# Editing a minibinder against an HxlR family transcriptional regulator

The target is an HxlR family transcriptional regulator.

Target sequence: MAVGIQAEGHPGGARRDGFHSDCPGRVLFRHVANRWGVLILTALRHGPLRFAALRDGVDGISEKMLSRNLRDLVRDGLVHREVEPTTPPGVTYSLTPLGEQLAARVHGLLTWVGDHTPDVLAARRRHDEARP

Starting binder sequence: DDDDDEDEEMRRQAREALRKLRDKKLSAEEAFRLLRAFDRFLDERRRRARTPRGKRRYRMLAPFAVRVISKLLSFILDAFQ

All structures and binding changes here are computed predictions, not lab measurements.

## Design 1: Leu77Val

According to the prediction, the Leu77Val variant binds far worse than the starting binder, our first baseline. Leu77, in the binder's third helix, rests against the target's Arg35 and Leu39. Valine is shorter and less suited to helices, which may matter, but the variant has no reliable bound arrangement to inspect. Leucine stays.

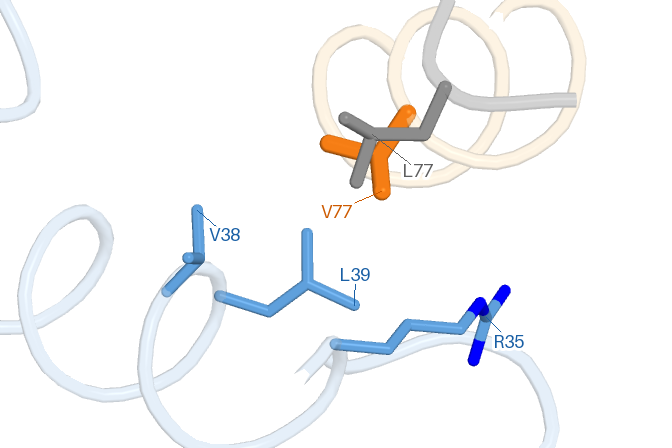
Leu77Val, with the old side chain in gray, the new one in orange, and target residues Arg35, Val38 and Leu39 in blue. Only one of the repeated predictions is pictured each time, with dashes for its possible hydrogen bonds; the text goes by what most predictions agree on, which may be fewer bonds.

## Design 2: Ser74Thr

The Ser74Thr variant is predicted to lose affinity. Ser74, also in helix 3, hydrogen-bonds to the target's Arg35 and Asp59. Threonine keeps a hydroxyl yet only grazes those residues and nearby Leu39. Its extra methyl group may prevent the hydroxyl from lining up, and the baseline keeps serine.

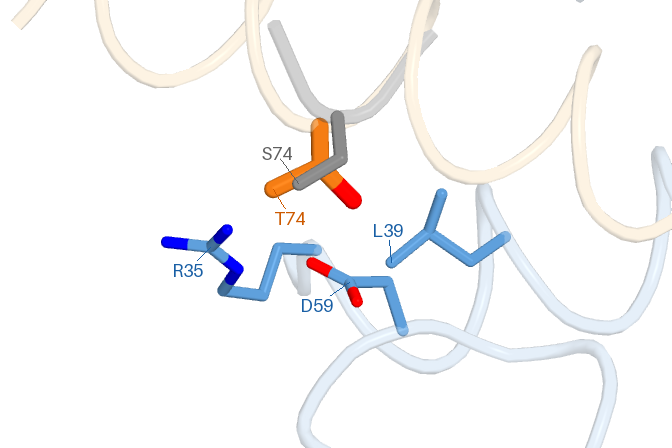
Ser74Thr beside target residues Arg35, Leu39 and Asp59.

## Design 3: Phe32Arg and Ser74Asn

Together, Phe32Arg and Ser74Asn seem to hurt predicted binding badly. Phe32, in helix 2, covers the target's Leu110, Val113 and Gly114, a nonpolar patch ill-suited to a charge. Asparagine could also disturb the hydrogen bonds that Ser74 makes. The binder cannot be placed with confidence, so neither explanation can be checked, and both edits are dropped.

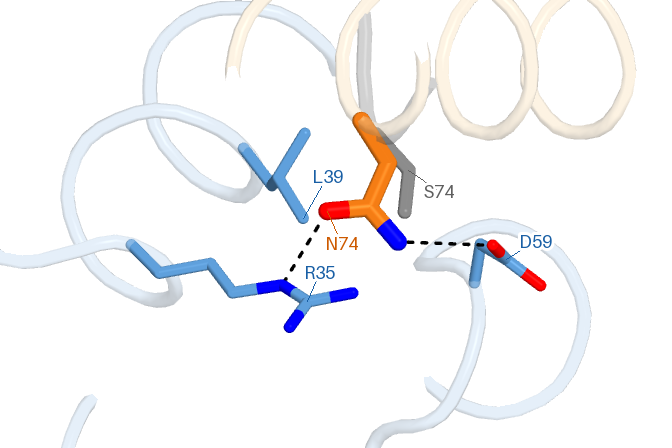
Ser74Asn with target residues Arg35, Leu39 and Asp59.

## Design 4: Phe32Leu and Asp39Glu

As modelled, the variant with Phe32Leu and Asp39Glu binds about as well as the baseline. Leu32 reaches only Gly114 of the target's nonpolar patch. Further along helix 2, Glu39 preserves aspartate's salt bridge to the target's Arg45 and hydrogen bond to His46, and adds a hydrogen bond to His107. The edits may offset each other, or each may matter little. Neither is kept.

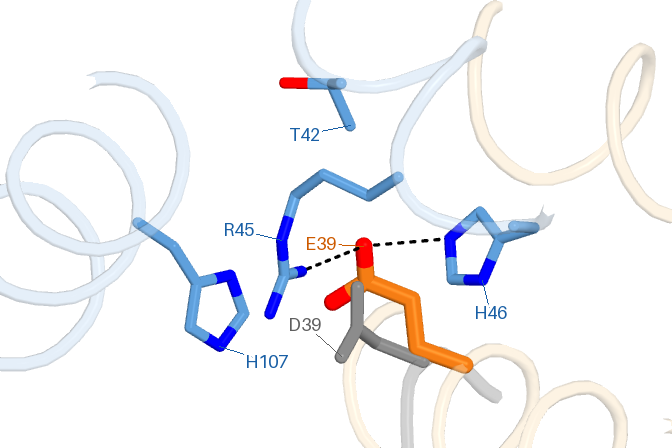
Asp39Glu among target residues Thr42, Arg45, His46 and His107.

## Design 5: Ala62Arg

The Ala62Arg variant gains predicted affinity and becomes the baseline. Ala62, in helix 3, has no lasting contact with the target. Arginine reaches across to lie against the target's His46, Gly47 and Leu49, and hydrogen-bonds to the backbone of Ala43, His46, Gly47 and Pro48.

A target helix ends here. Such ends expose backbone carbonyl oxygens, natural partners for arginine's positively charged tip, which probably explains the gain.

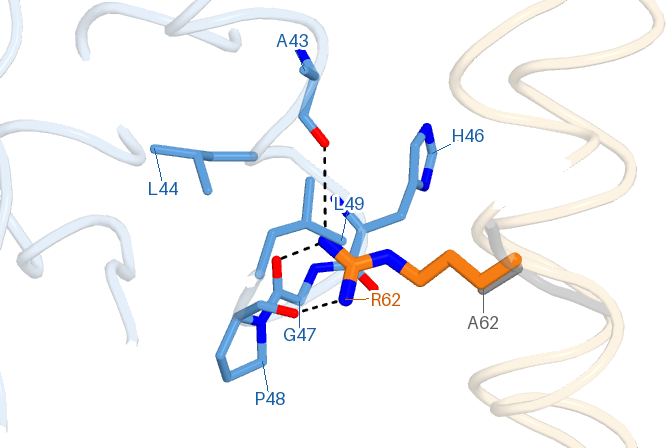
Ala62Arg with target residues including Ala43, His46, Gly47, Pro48 and Leu49.

## Design 6: Arg36Met

The Arg36Met edit appears to weaken computed binding and is dropped. Arg36, in helix 2, forms a salt bridge with the target's Asp115 and a hydrogen bond to the backbone of Thr111. Methionine instead settles against the target's His107, Leu110 and Thr111. That packing apparently cannot replace the charge pair, even with a new salt bridge between the binder's Asp43 and the target's Arg45.

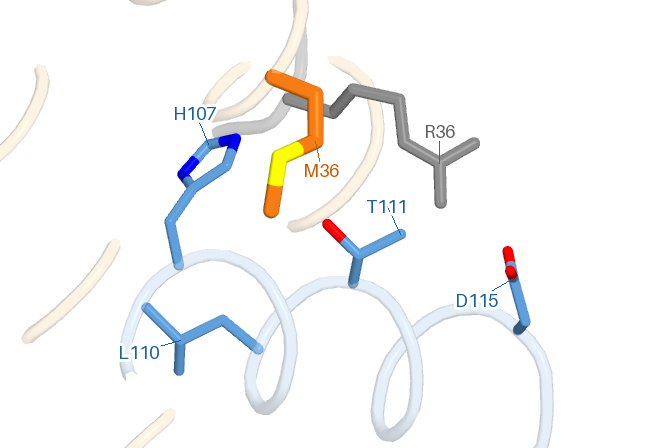
Arg36Met near target residues His107, Leu110, Thr111 and Asp115.

## Design 7: Arg67Lys and Phe80Leu

The prediction has the variant with Arg67Lys and Phe80Leu binding better than the baseline, so both helix 3 edits carry forward. Lys67, like the arginine before it, only brushes the target's Asp56 and Gly57. Phe80 leans on the target's Val113, whereas leucine makes faint contact with Val113 and Leu110. These contacts do not explain the gain, and neither edit can be credited alone.

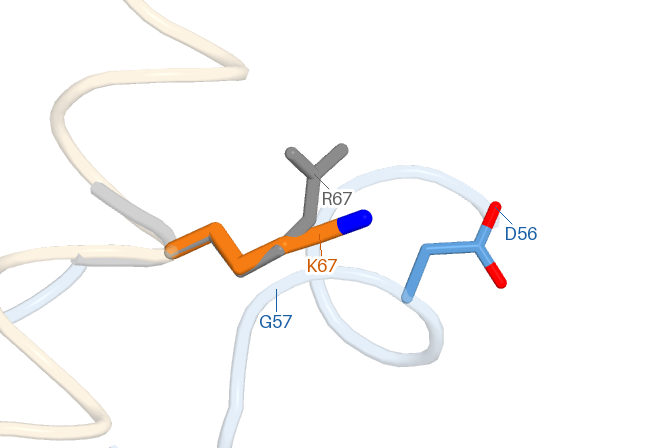
Arg67Lys beside target residues Asp56 and Gly57.

## Design 8: Leu77Met

The Leu77Met variant is expected to lose affinity, so leucine remains. Methionine still meets the target's Arg35 but trades Leu39 for Val38. Taken with the valine result, this suggests that the site favors leucine's particular length and branching, and that being hydrophobic is not enough.

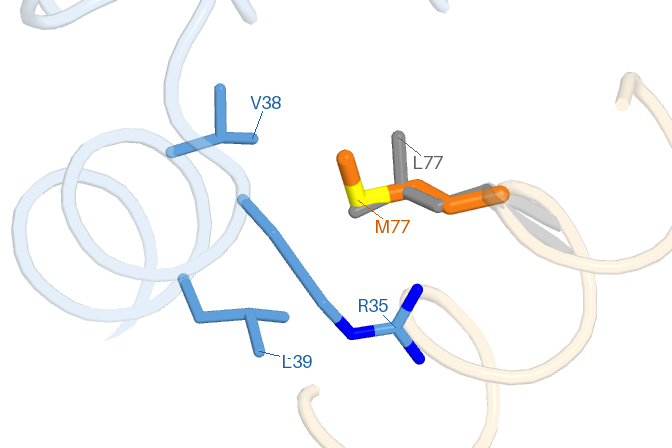
Leu77Met with target residues Arg35, Val38 and Leu39.

## Design 9: Arg36Phe and Leu42Phe

Combining Arg36Phe and Leu42Phe in helix 2 seems to hurt modelled binding severely. Phe36 lies against the target's His107, Leu110 and Thr111 but gives up the salt bridge to Asp115. Phe42 contacts the target's His46, as leucine does. The lost charge pair is a plausible contributor, though the bulk of two new rings may also count. Both edits are discarded.

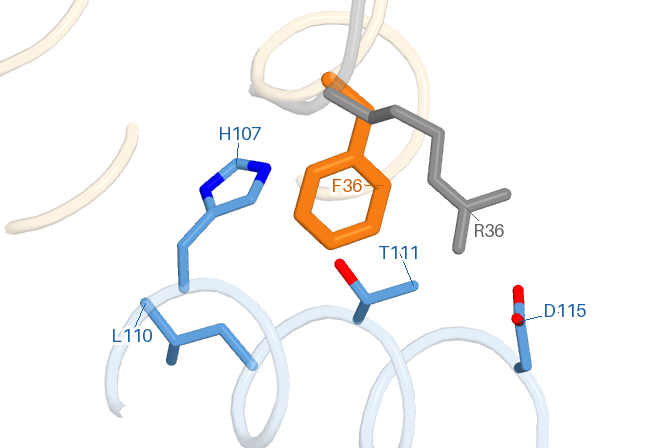
Arg36Phe among target residues His107, Leu110, Thr111 and Asp115.

## Design 10: Lys71Glu and Gln81Asn

With Lys71Glu and Gln81Asn, the design is predicted to bind worse than the baseline. Lys71, in helix 3, forms a salt bridge with the target's Asp59, and glutamate replaces it with two negative charges side by side. At the binder's tail, Asn81 loses glutamine's marginal contact with the target's Arg35. Repulsion is the likelier cause, although the edits are not tested separately. Neither is kept.

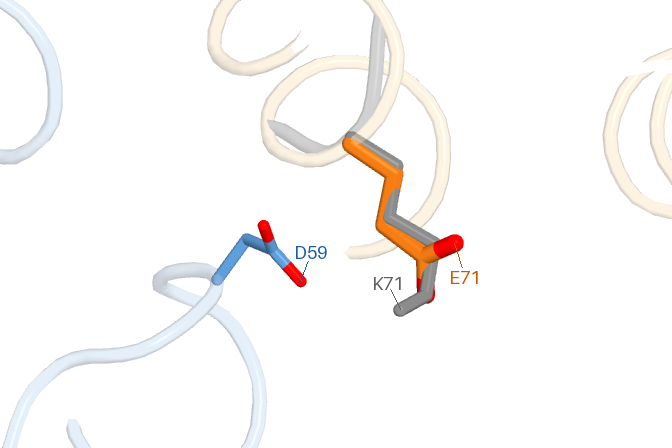
Lys71Glu next to target residue Asp59.

## Design 11: Arg62Ile

The Arg62Ile variant loses computed affinity. Isoleucine still touches the target's Leu49 but lacks arginine's contact with His46 and hydrogen bond to the Pro48 backbone. Like the original alanine, its side chain cannot donate hydrogen bonds, which supports the idea that this stretch of target backbone rewards a long donor. Arg62 stays.

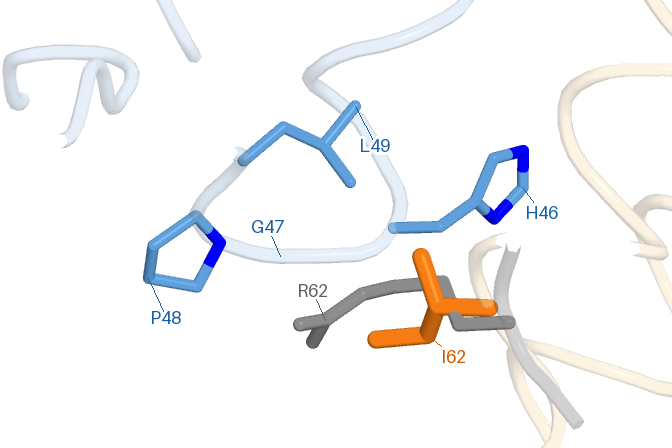
Arg62Ile alongside target residues His46, Gly47, Pro48 and Leu49.

## Design 12: Arg36Asn

The Arg36Asn edit looks harmful to predicted binding. Asparagine keeps contact with the target's Thr111 and hydrogen-bonds to it, but the short, neutral side chain cannot form the salt bridge to Asp115. Polarity alone appears no substitute for reach and positive charge, and the baseline keeps arginine.

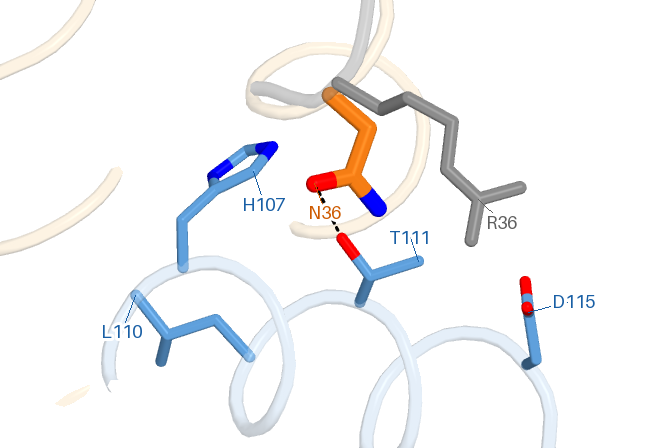
Arg36Asn with target residues His107, Leu110, Thr111 and Asp115.

## Design 13: Leu73Pro

By the prediction, the Leu73Pro variant binds far worse than the baseline and is set aside. Leu73 sits among the target's Val38, Leu39, Thr42 and Leu110, linking binder helix 3 to two stretches of the target. With proline, no dependable binding mode emerges. Proline lacks the backbone hydrogen a helix needs, so it probably distorts helix 3 as well as removing leucine's packing.

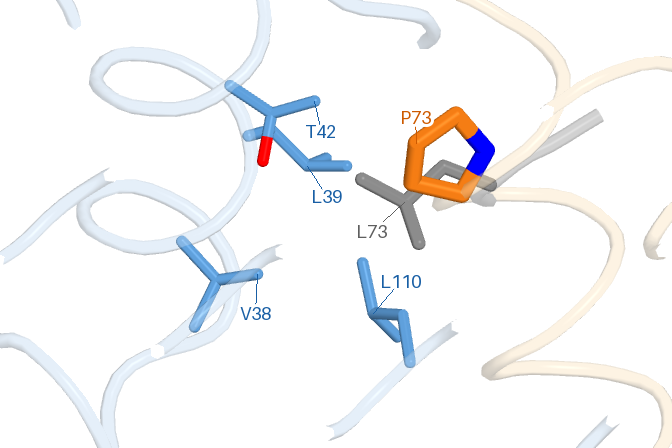
Leu73Pro among target residues Val38, Leu39, Thr42 and Leu110.

## Design 14: Leu35Asn and Asp39Glu

Leu35Asn and Asp39Glu together seem to do little to predicted binding, and the baseline is unchanged. Leu35, in helix 2, only skims the target's His107, and asparagine has no consistent contact. Glu39 again holds the salt bridge to the target's Arg45 and the hydrogen bond to His46, though it loses aspartate's hydrogen bond to His107. Either acidic side chain appears workable here.

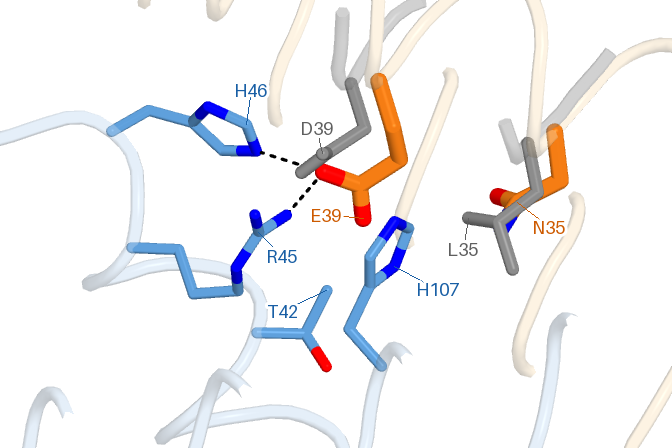
Asp39Glu and Leu35Asn with target residues Thr42, Arg45, His46 and His107.

## Design 15: Asp43Thr and Val66Ile

The variant with Asp43Thr and Val66Ile is predicted to gain affinity and becomes the baseline. In helix 3, Val66 rests on the target's Ala43, and isoleucine, one carbon larger, also reaches Leu49. In helix 2, Asp43 lightly touches the target's His46, and threonine is similarly peripheral beside Arg45 and His46. Elsewhere, the binder's Leu77 picks up the target's Val38. Fuller nonpolar packing is a reasonable explanation, but the gain belongs to the pair.

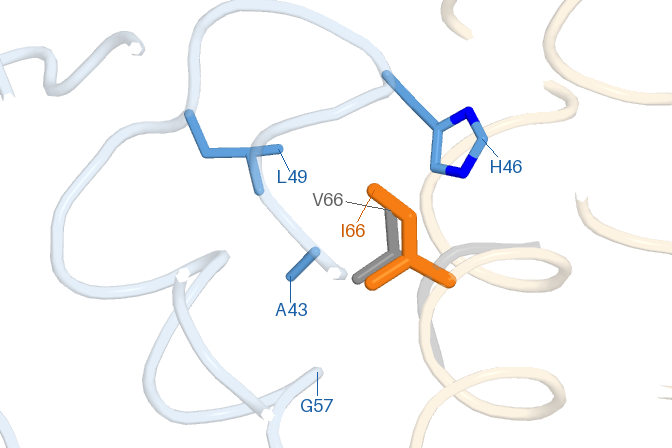
Val66Ile near target residues Ala43, His46, Leu49 and Gly57.

## Design 16: Asp39Asn and Ile66Tyr

Asp39Asn with Ile66Tyr gives much worse modelled binding than the baseline. Asn39 retains the hydrogen bond to the target's His46 but, being neutral, loses the salt bridge to Arg45. Tyr66 keeps isoleucine's partners, adds the target's Gly57 and hydrogen-bonds to the Val58 backbone. Despite those additions, the missing charge, the large ring or both may be costly. Neither edit carries forward.

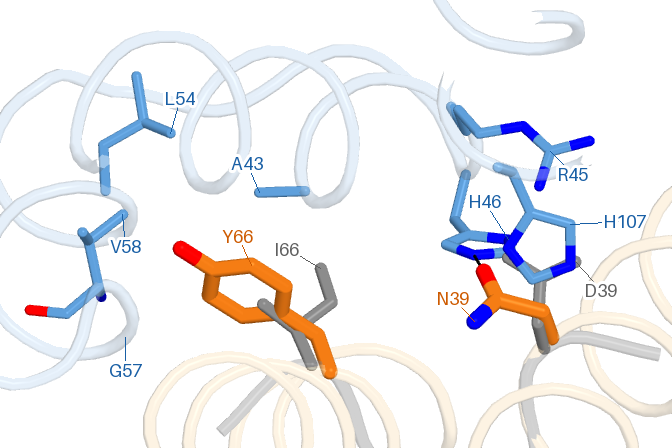
Ile66Tyr and Asp39Asn with target residues including Ala43, Arg45, His46, Gly57 and Val58.

## Design 17: Arg36Thr and Lys71Tyr

The variant with Arg36Thr and Lys71Tyr suffers a large loss of predicted affinity, and the baseline stands. Thr36 still meets the target's Thr111, and Tyr71 the target's Asp59, but the salt bridges to Asp115 and Asp59 are gone. The binder's Ser74 also loses a hydrogen bond from its backbone to the target's Arg35. Removing two charge pairs at once plausibly accounts for the size of the drop.

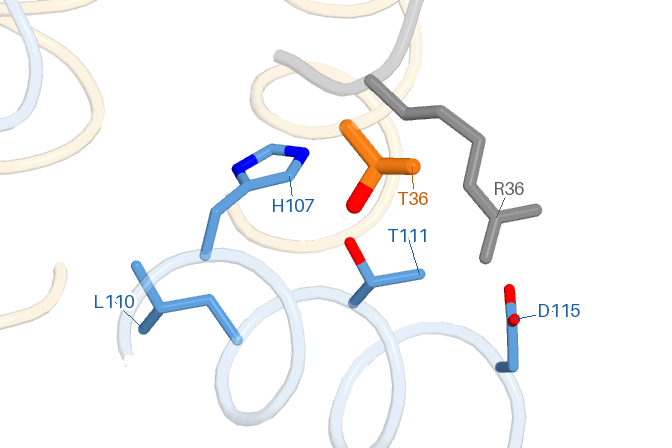
Arg36Thr beside target residues His107, Leu110, Thr111 and Asp115.

## The resulting binder

The best design overall is design 15, which carries Asp43Thr, Ala62Arg, Val66Ile, Arg67Lys and Phe80Leu. It is predicted to bind far better than the starting binder, and its interface is modelled with confidence.

Final binder sequence: DDDDDEDEEMRRQAREALRKLRDKKLSAEEAFRLLRAFDRFLTERRRRARTPRGKRRYRMLRPFAIKVISKLLSFILDALQ

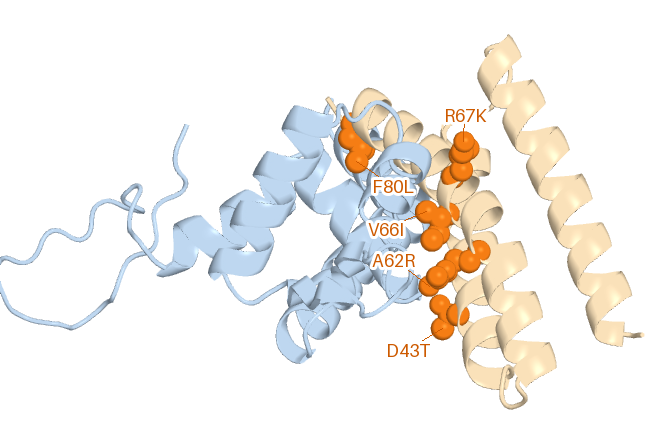
The whole final complex, with the target in pale blue, the binder in pale orange and the side chains that differ from the start as orange spheres.

## What this target wants from a binder

The predictions favor a closely fitted nonpolar center. The binder's Leu73 and Leu77 cover the target's Val38 and Leu39, while binder Phe32 covers the patch around the target's Leu110. Leucine is preferred to valine or methionine at position 77. At position 32, leucine is tolerated in one paired edit.

Around that center, they favor complementary charges: binder Arg36 for the target's Asp115, an acid at position 39 for its Arg45, and binder Lys71 for its Asp59. The evidence is firmest at position 36, where two single replacements each lower predicted affinity. Serine suits position 74, bonding to the target's Arg35 and Asp59. Arginine at 62, reaching the backbone where a target helix ends, is the only predicted gain traced to a single edit. Isoleucine at 66 looks useful, though it arrives with a partner.

The predictions argue against proline in the binding stretch of helix 3, and against trading a salt bridge for packing or a neutral hydrogen bond. Less certainly, since the evidence comes from paired edits, they also disfavor arginine at 32, a bulky ring at 66 and a negative charge at 71.